Fitting a minibinder to a Paenibacillus signal transduction protein

A surface that mixes oily side chains with charged ones poses a chemical problem: a binder must cover the first kind without stranding the second away from water or a partner. The largely helical site on this target, a predicted signal transduction protein from Paenibacillus, is such a surface.

Target sequence: MRAISQGANDVGDMIYSLASMFRHMVKDKTTITLHEEIENCRRYLELTRIRYRDKLQYSIDMDERLGGYNIMKLSVQPVIENYLVHGLGLDRTDNHIAIEVESDQGNLVIRVADNGNGIDPERLQKIQQELRQPSMQEHGSLGLKNVHERLRIWYGDGYGITVESVSTVGTTVTIRVPLH

Starting binder, 71 residues with three helices: DLEDIFAEFDDDDDDGDDDEKFLRFLSKLQQPLKRQAEAAAGKEPTFETVQARFLYFQFRRILRLLRIFRQ

Folding the sequences together gives this model.
């Protein structure tokens, strides 16, 4: 039994964790508590920090009174995964991603902000346009279009994902759903 | 069907590498998920058709993360 991470063992643990998450996604209820969704995100980030150690820091700031509200399963985790695929800089030692959760006028608002390279203005405009259109095609939205459409169909127009970004500074993805 | 694939993964008698077992499981999921997503692409957006597309995109994202973490 290993007490300290070894390469093959870390990859095996991650593969098992991903298999369990994917199976859970397919078989179980459509909604979970916000607490559960955020804890899934935390576990994911901890697995990533085992591999990247002091090169990645994260923070989660949530009013615990919001944790009992329900949210569609896998509304936040894909945004975290997208950051790990596209935003994390392996040559940097100051990578940071923050999850902030608040309520605003009867809505749950979740902001996922990173300090990555950001998105250049032309690409950002295309992503924002793609998110506003009802098309099911995903051309350059960093995997966010399908998350947005899932939220919009379930919760209604006006809910879903928006993206703000400044090149060389970072990206913020905002998820807005109703409090229930 | 997807339920059968999940049942095979859970029921396998594993005297080998867990990573290899999971990779075989993932390879079995790709075509059913892809077909389901392609069938949904030409239909009216409902929760079911959007969910079918979402599952395939999520599966592709998981595969990409596995490649990154295995490097």
């Amino acid at each position: 039994m290993r007490a300290i991470s070894q390469g093959a063992n870390d990859v095996g643990d991650m593969i098992y964790s991903l298999a369990s998450m994917f199976r859970h996604m397919v078989k179980d209820k459509t909604t979970i508590t916000l607490h559960e969704e955020i804890e899934n995100c935390r576990r994911y980030l901890e697995l990533t920090r085992i591999r990247y150690r002091d090169k990645l820091q994260y923070s989660i700031d949530m009013d615990e009174r919001l944790g009992g509200y329900n949210i569609m399963k896998l509304s936040v985790q894909p945004v975290i995964e997208n950051y790990l695929v596209h935003g994390l800089g392996l040559d940097r030692t100051d990578n940071h991603i923050a999850i902030e959760v608040e309520s605003d006028q009867g809505n749950l608002v979740i902001r996922v902000a990173d300090n990555g390279n950001g998105i250049d203005p032309e690409r950002l405009q295309k992503i924002q346009q793609e998110l506003r259109q009802p098309s099911m095609q995903e051309h350059g939205s960093l995997g966010l279009k399908n998350v947005h459409e899932r939220l919009r169909i379930w919760y209604g127009d006006g809910y879903g994902i928006t993206v703000e970004s400044v090149s060389t500074v970072g990206t913020t993805v905002t998820i807005r759903v109703p409090l229930h | 069907d997807l339920e059968d694939i999940f049942a095979e993964f859970d029921d396998d008698d594993d005297d080998g590498d867990d990573d290899e077992k999971f990779l075989r499981f993932l390879s079995k999921l790709q075509q059913p998920l892809k077909r389901q997503a392609e069938a949904a692409a030409g239909k009216e957006p409902t929760f079911e058709t959007v969910q079918a597309r979402f599952l395939y995109f999520q599966f592709r994202r998981i595969l990409r993360l596995l490649r990154i973490f295995r490097q």

All structures and binding outcomes here are computational estimates, and none has been measured. Each mutant is built from and compared with the current lead, initially the starting binder.

The first mutant has valine in place of Arg53, proline in place of Arg61 and tyrosine in place of Leu65, all in helix 3. Arg53 hydrogen-bonds to the target's Met136 backbone, Arg61 rests against its Glu81, and Leu65 meets its Glu81, Leu84 and Val85. The mutant scores far below the lead. No reliable complex emerges, plausibly because proline, lacking a backbone hydrogen-bond donor, disrupts the helix.

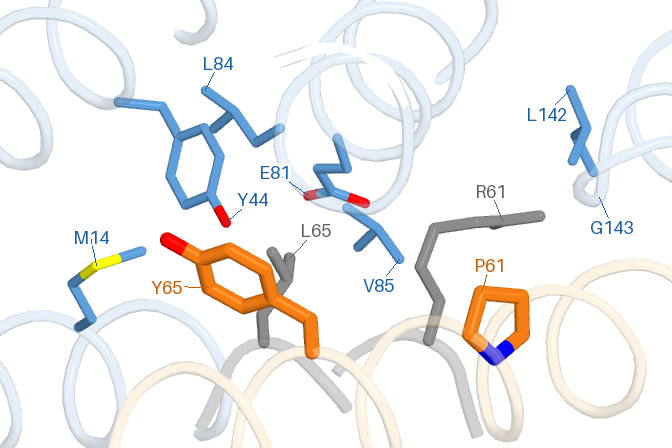
Tyrosine at 65 and proline at 61 near target Tyr44, Glu81 and Val85, with old side chains gray, new ones orange and target residues blue. Here and below, any dashes link polar atoms that lie close in one sampled model; the text goes by what most predictions agree on, which may be fewer bonds.

Next come leucine in place of Phe47 and phenylalanine in place of both Arg53 and Leu55. In helix 3, Phe47 sits among target Thr30, Met72, Ile153 and Trp154, while Arg53 and Leu55 touch target Met136 and Met25, respectively. This combination greatly underperforms in silico. Its placement is too uncertain for contacts to explain why.

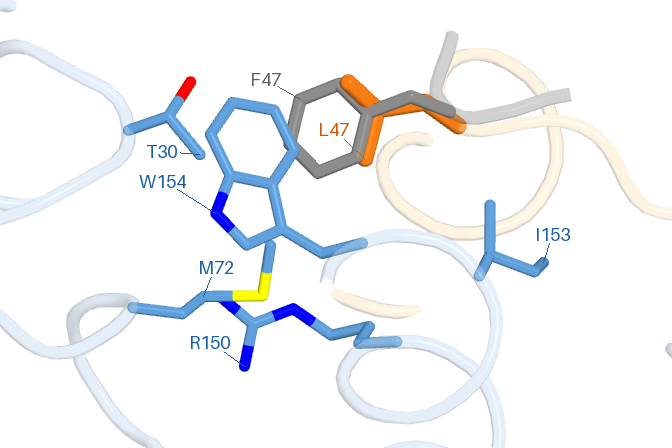
Leucine in place of Phe47, with target Met72, Ile153 and Trp154.

Another mutant puts lysine in place of Val50, which contacts target Met136, Glu149, Arg150 and Ile153, and asparagine in place of Leu65, beside target Val85. It scores below the lead. The binder shifts, the lysine only grazes the surface, and the asparagine hydrogen-bonds to target Tyr44. That bond apparently does not repay the lost nonpolar packing.

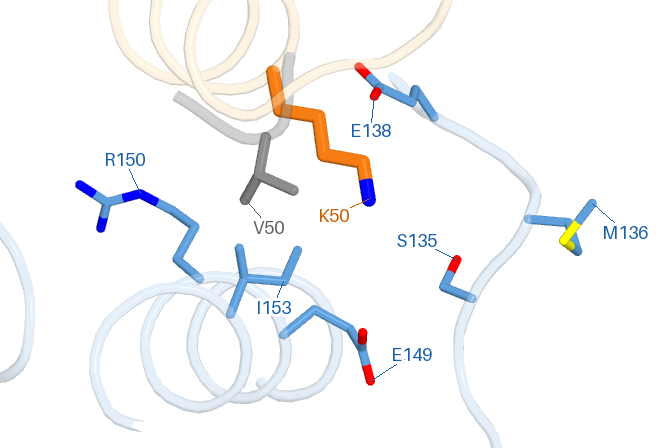
Lysine in place of Val50, with target Met136, Glu138 and Ile153.

Aspartate in place of Glu3, a helix 1 residue without a steady partner, accompanies glycine in place of Phe47, the ring against target Trp154. The pair underperforms in silico. Aspartate finds no partner either, and glycine merely brushes target Ile153, so uncovering this hydrophobic patch is the likely cost.

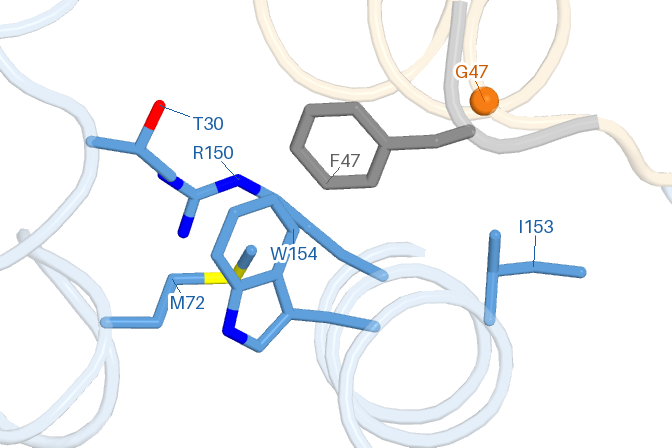
Glycine in place of Phe47, with target Met72, Ile153 and Trp154.

Late in helix 3, a mutant has proline in place of Ile62, phenylalanine in place of Leu65 and tyrosine in place of Phe69. Ile62 covers target Leu18 and Phe22, Leu65 meets target Val85, and Phe69 lies against target Met14 and Thr48. The result scores far below the lead, with no dependable binding arrangement. A helical proline is again a suspect, though the aromatic changes may contribute.

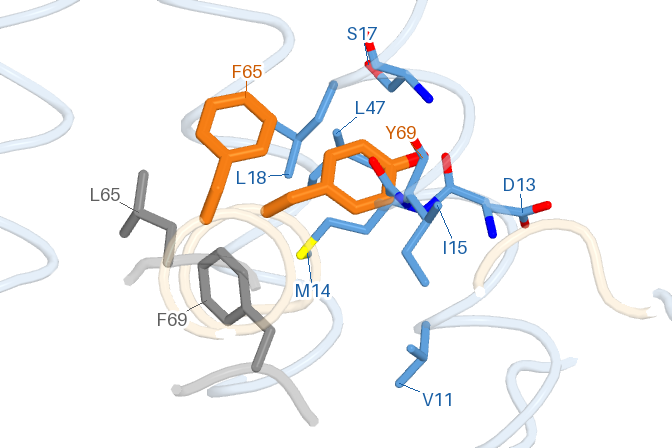
Tyrosine at 69 and phenylalanine at 65, overlaid on the lead's pose near target Met14, Ile15 and Leu18.

Now alanine goes in place of Val50, beside target Met136 and Ile153, and lysine in place of Arg70, which skims target Val11 and Arg51. This mutant scores about level with the lead and is not kept. Both new residues touch the target only lightly, suggesting that valine's packing is not essential.

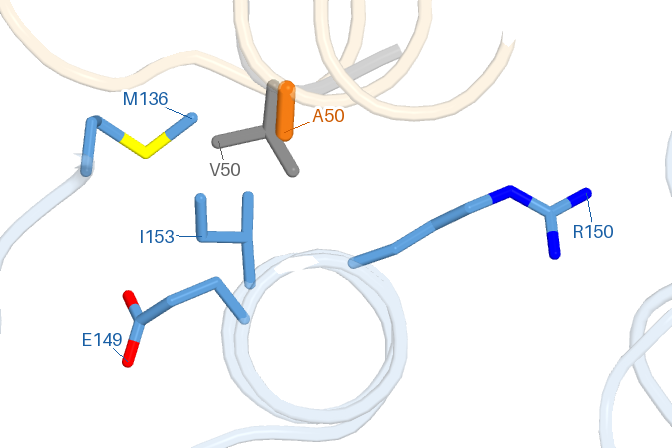
Alanine in place of Val50, with target Met136, Arg150 and Ile153.

The next has tyrosine in place of Leu2, glutamate in place of Asp10 and alanine in place of Ile68. In helix 1, Leu2 has no lasting contact and Asp10 forms a salt bridge with target Arg23; in helix 3, Ile68 leans on target Val85. The mutant outperforms the lead in silico. Tyr2 reaches target Val26, Glu10 keeps the bridge, and Ala68 makes a backbone hydrogen bond to target Arg51. Binder Glu3 also pairs with target Arg23. A better anchored helix 1 may explain the gain, although no change is isolated. All three carry forward in the current lead.

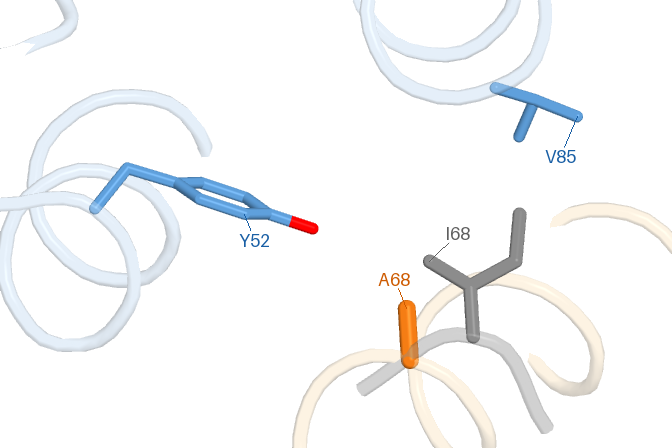
Alanine in place of Ile68, with target Tyr52 and Val85.

On this background come glutamine in place of Phe47, glutamate in place of Phe54 and tyrosine in place of Gln71. Phe47 covers the target's Trp154 patch, Phe54 nestles among its Leu74, Pro78, Asn146, Val147 and Arg150, and the terminal Gln71 grazes its Arg51. The mutant scores far below the current lead. Gln47 still reaches target Met72 and Trp154, Glu54 lies against target Leu74 and Leu142, and Tyr71 has no steady partner. Putting a charge among leucines probably exacts a price for shedding water.

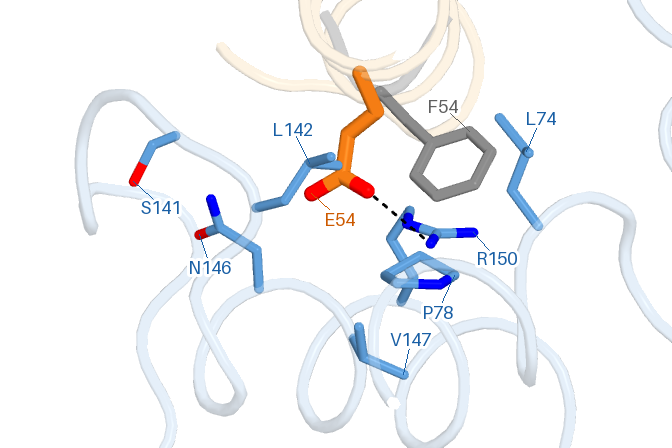
Glutamate in place of Phe54, with target Leu74, Pro78 and Leu142.

Histidine in place of Phe25, which rests on target Ala19 from helix 2, is paired with isoleucine in place of Gln71, at the edge of target Arg51. In silico, this underperforms by a wide margin. Neither new residue holds a contact, and helix 1 loses links to target Ile15, Ala19 and Arg23. Phe25 may therefore help seat the neighboring helix.

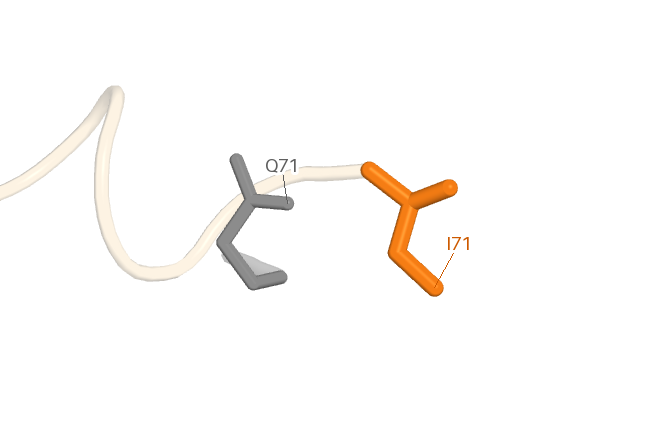
Isoleucine in place of Gln71, with the old binder overlaid on the new pose and no target residue close enough to draw.

Consider valine in place of Phe54, the ring between target Pro78 and Arg150, with tyrosine in place of Leu66, which touches target Leu18. The mutant scores roughly even with the current lead, which stays. Valine retains target Asn146 and Arg150, and tyrosine retains target Leu18. A smaller nonpolar residue seems tolerable at 54, unless the tyrosine offsets a loss.

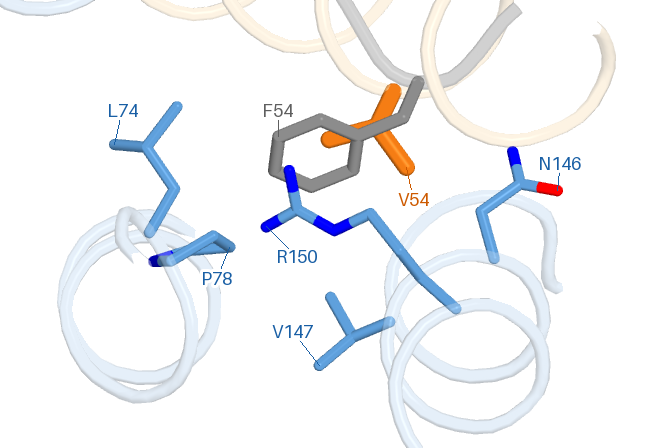
Valine in place of Phe54, with target Pro78, Asn146 and Arg150.

Another mutant combines isoleucine in place of Phe9, phenylalanine in place of Thr46 and tyrosine in place of Phe47. Phe9 spans target Ile15, Tyr16 and Ala19, the loop residue Thr46 skims target Ile153, and Phe47 meets target Met72 and Trp154. It scores far below the current lead. With no trustworthy complex, the cause remains unresolved.

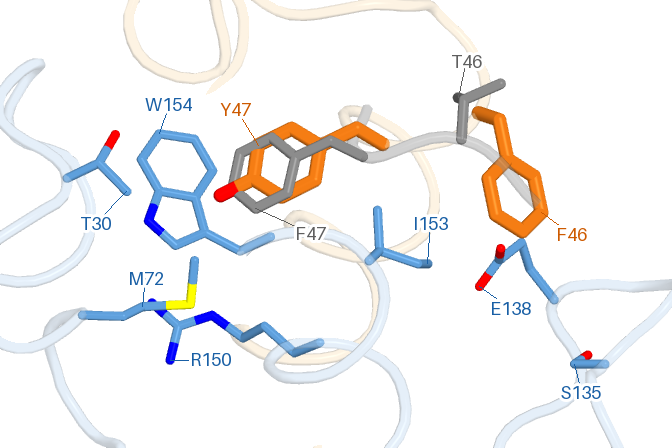
Tyrosine at 47 and phenylalanine at 46, with target Met72, Ile153 and Trp154.

In helix 1, leucine goes in place of Phe6, which covers target Phe22, Arg23 and Val26, and lysine in place of Glu10, a partner of that arginine. The pair underperforms heavily in silico. Leucine keeps only target Val26, while lysine turns to bridge with target Asp28. Binder Glu3 also releases target Arg23, so the new ion pair seems a poor trade for the lost bridges and aromatic cover.

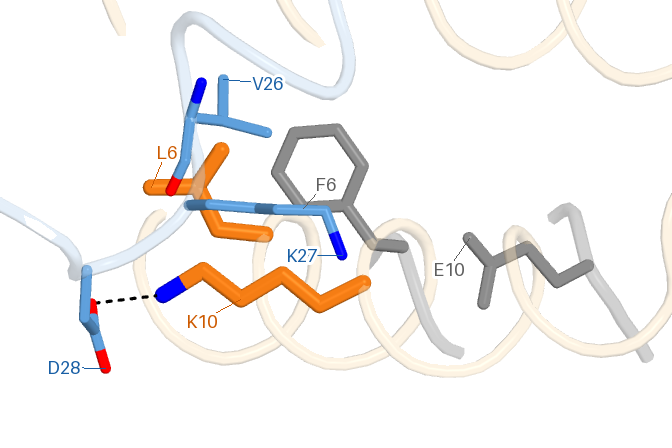
Leucine at 6 and lysine at 10 near target Val26, Lys27 and Asp28, with the old binder overlaid on the new pose.

Isoleucine in place of Phe47, arginine in place of Val50 and tyrosine in place of Phe54 alter the helix 3 face that covers target Trp154, Ile153 and Arg150. This mutant scores far below the current lead. Isoleucine keeps much of the old packing, but the binder shifts and its Gln51 loses a hydrogen bond to target Arg150. The new arginine lies against that same residue, so crowding and like charge are plausible causes.

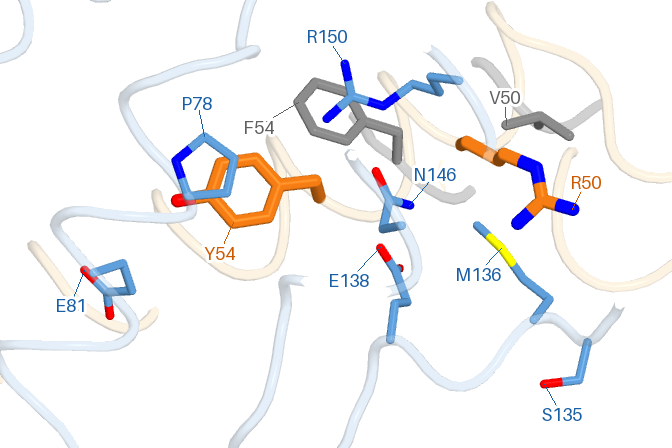
Arginine at 50 and tyrosine at 54, with target Pro78, Met136 and Arg150.

Helix 2 next receives leucine in place of Lys21, which hydrogen-bonds to target Tyr16, and tyrosine in place of Phe25, over target Ala19. The result greatly underperforms in silico. Both positions disengage, and binder Glu3 parts from target Arg23. Leucine's side chain cannot hydrogen-bond, and tyrosine, like histidine earlier, may be too polar for position 25.

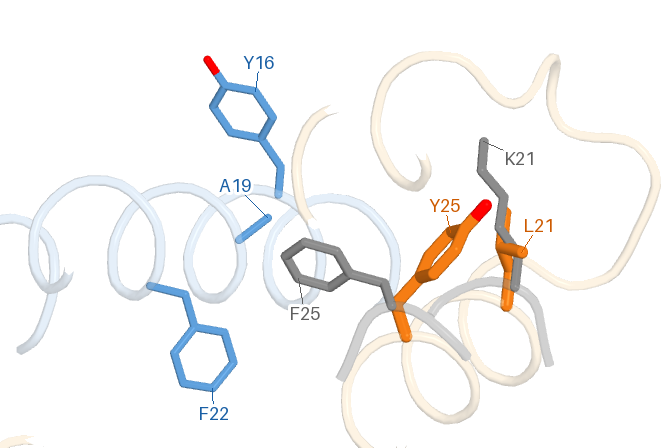
Tyrosine at 25 and leucine at 21, with target Tyr16, Ala19 and Phe22.

Tyrosine in place of Phe6 and valine in place of Phe59 change rings that both contact target Phe22, with Phe59 also reaching target Met25. The mutant scores far below the current lead. The binder moves, Tyr6 holds only target Val26, and Val59 loses target Met25. The added hydroxyl, the shorter side chain or both may spoil the hydrophobic fit.

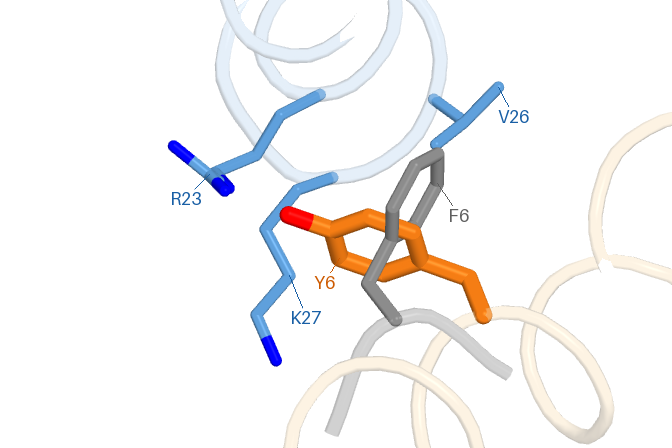
Tyrosine in place of Phe6 near target Arg23 and Val26, with the old binder overlaid on the new pose.

Glutamate in place of Gln58, which touches target Met25 and hydrogen-bonds to target Glu81, comes with phenylalanine in place of Leu66, on target Leu18. Together they score above the current lead. Glu58 lies against target Met25 and Pro78, Phe66 keeps target Leu18, and binder Ile62 gains target Met21. Better packing may outweigh the repulsion expected between Glu58 and nearby target Glu81, but neither change can be credited alone. Both join the current lead.

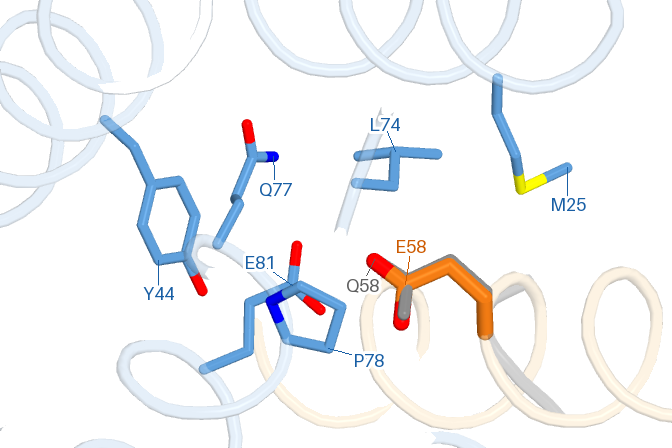
Glutamate in place of Gln58, with target Met25, Pro78 and Glu81.

A further mutant has valine in place of Ala39, a helix 2 residue without steady target contact, and tyrosine in place of Phe59, on target Phe22 and Met25. It underperforms in silico. Valine stays unengaged, while tyrosine loses the methionine, suggesting that a hydroxyl suits this oily spot poorly.

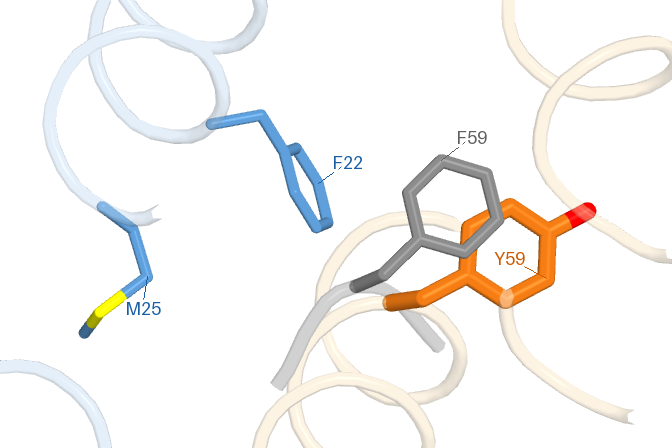
Tyrosine in place of Phe59, with target Phe22 and Met25.

Tyrosine in place of Phe59, over target Phe22 and Met25, is also combined with tyrosine in place of Phe9, over target Ile15, Tyr16 and Ala19. This scores far below the current lead. Tyr9 retains only target Ala19, Tyr59 scarcely reaches target Phe22, and binder Glu3 loses its salt bridge. The steeper fall suggests an added cost at position 9.

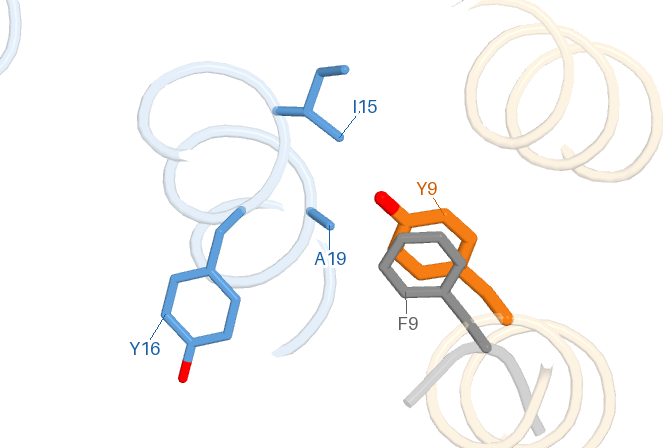
Tyrosine in place of Phe9, with target Ile15, Tyr16 and Ala19.

The best design overall carries Tyr2, Glu10, Glu58, Phe66 and Ala68. It scores far above the starting binder, and its interface is confidently predicted.

Final sequence: DYEDIFAEFEDDDDDGDDDEKFLRFLSKLQQPLKRQAEAAAGKEPTFETVQARFLYFEFRRILRLFRAFRQ

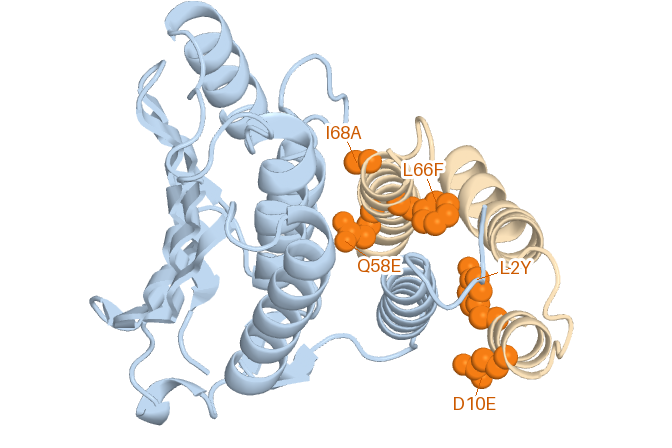
The final complex, with the target pale blue, the binder pale orange and side chains that differ from the start as orange spheres.

The predictions favor a broad nonpolar face against the target helix spanning Ile15 to Val26, supplied by binder Phe6, Phe9, Phe25 and Phe59, with Tyr2 and Phe66 alongside. They also favor acidic residues at binder positions 3 and 10, facing target Arg23, and phenylalanine at 47, against target Met72, Ile153 and Trp154. Position 50 appears to suit a small nonpolar side chain, 54 a nonpolar one of more flexible size, and 66 has room for a ring. Glu58 and Ala68 belong to favored combinations, though their separate worth is unknown.

The predictions disfavor proline within helix 3, charge at 50 or 54, lysine at 10, and tyrosine in place of the phenylalanines at 6, 9, 25, 47 and 59. Because every mutant combines changes, each of these preferences remains an inference.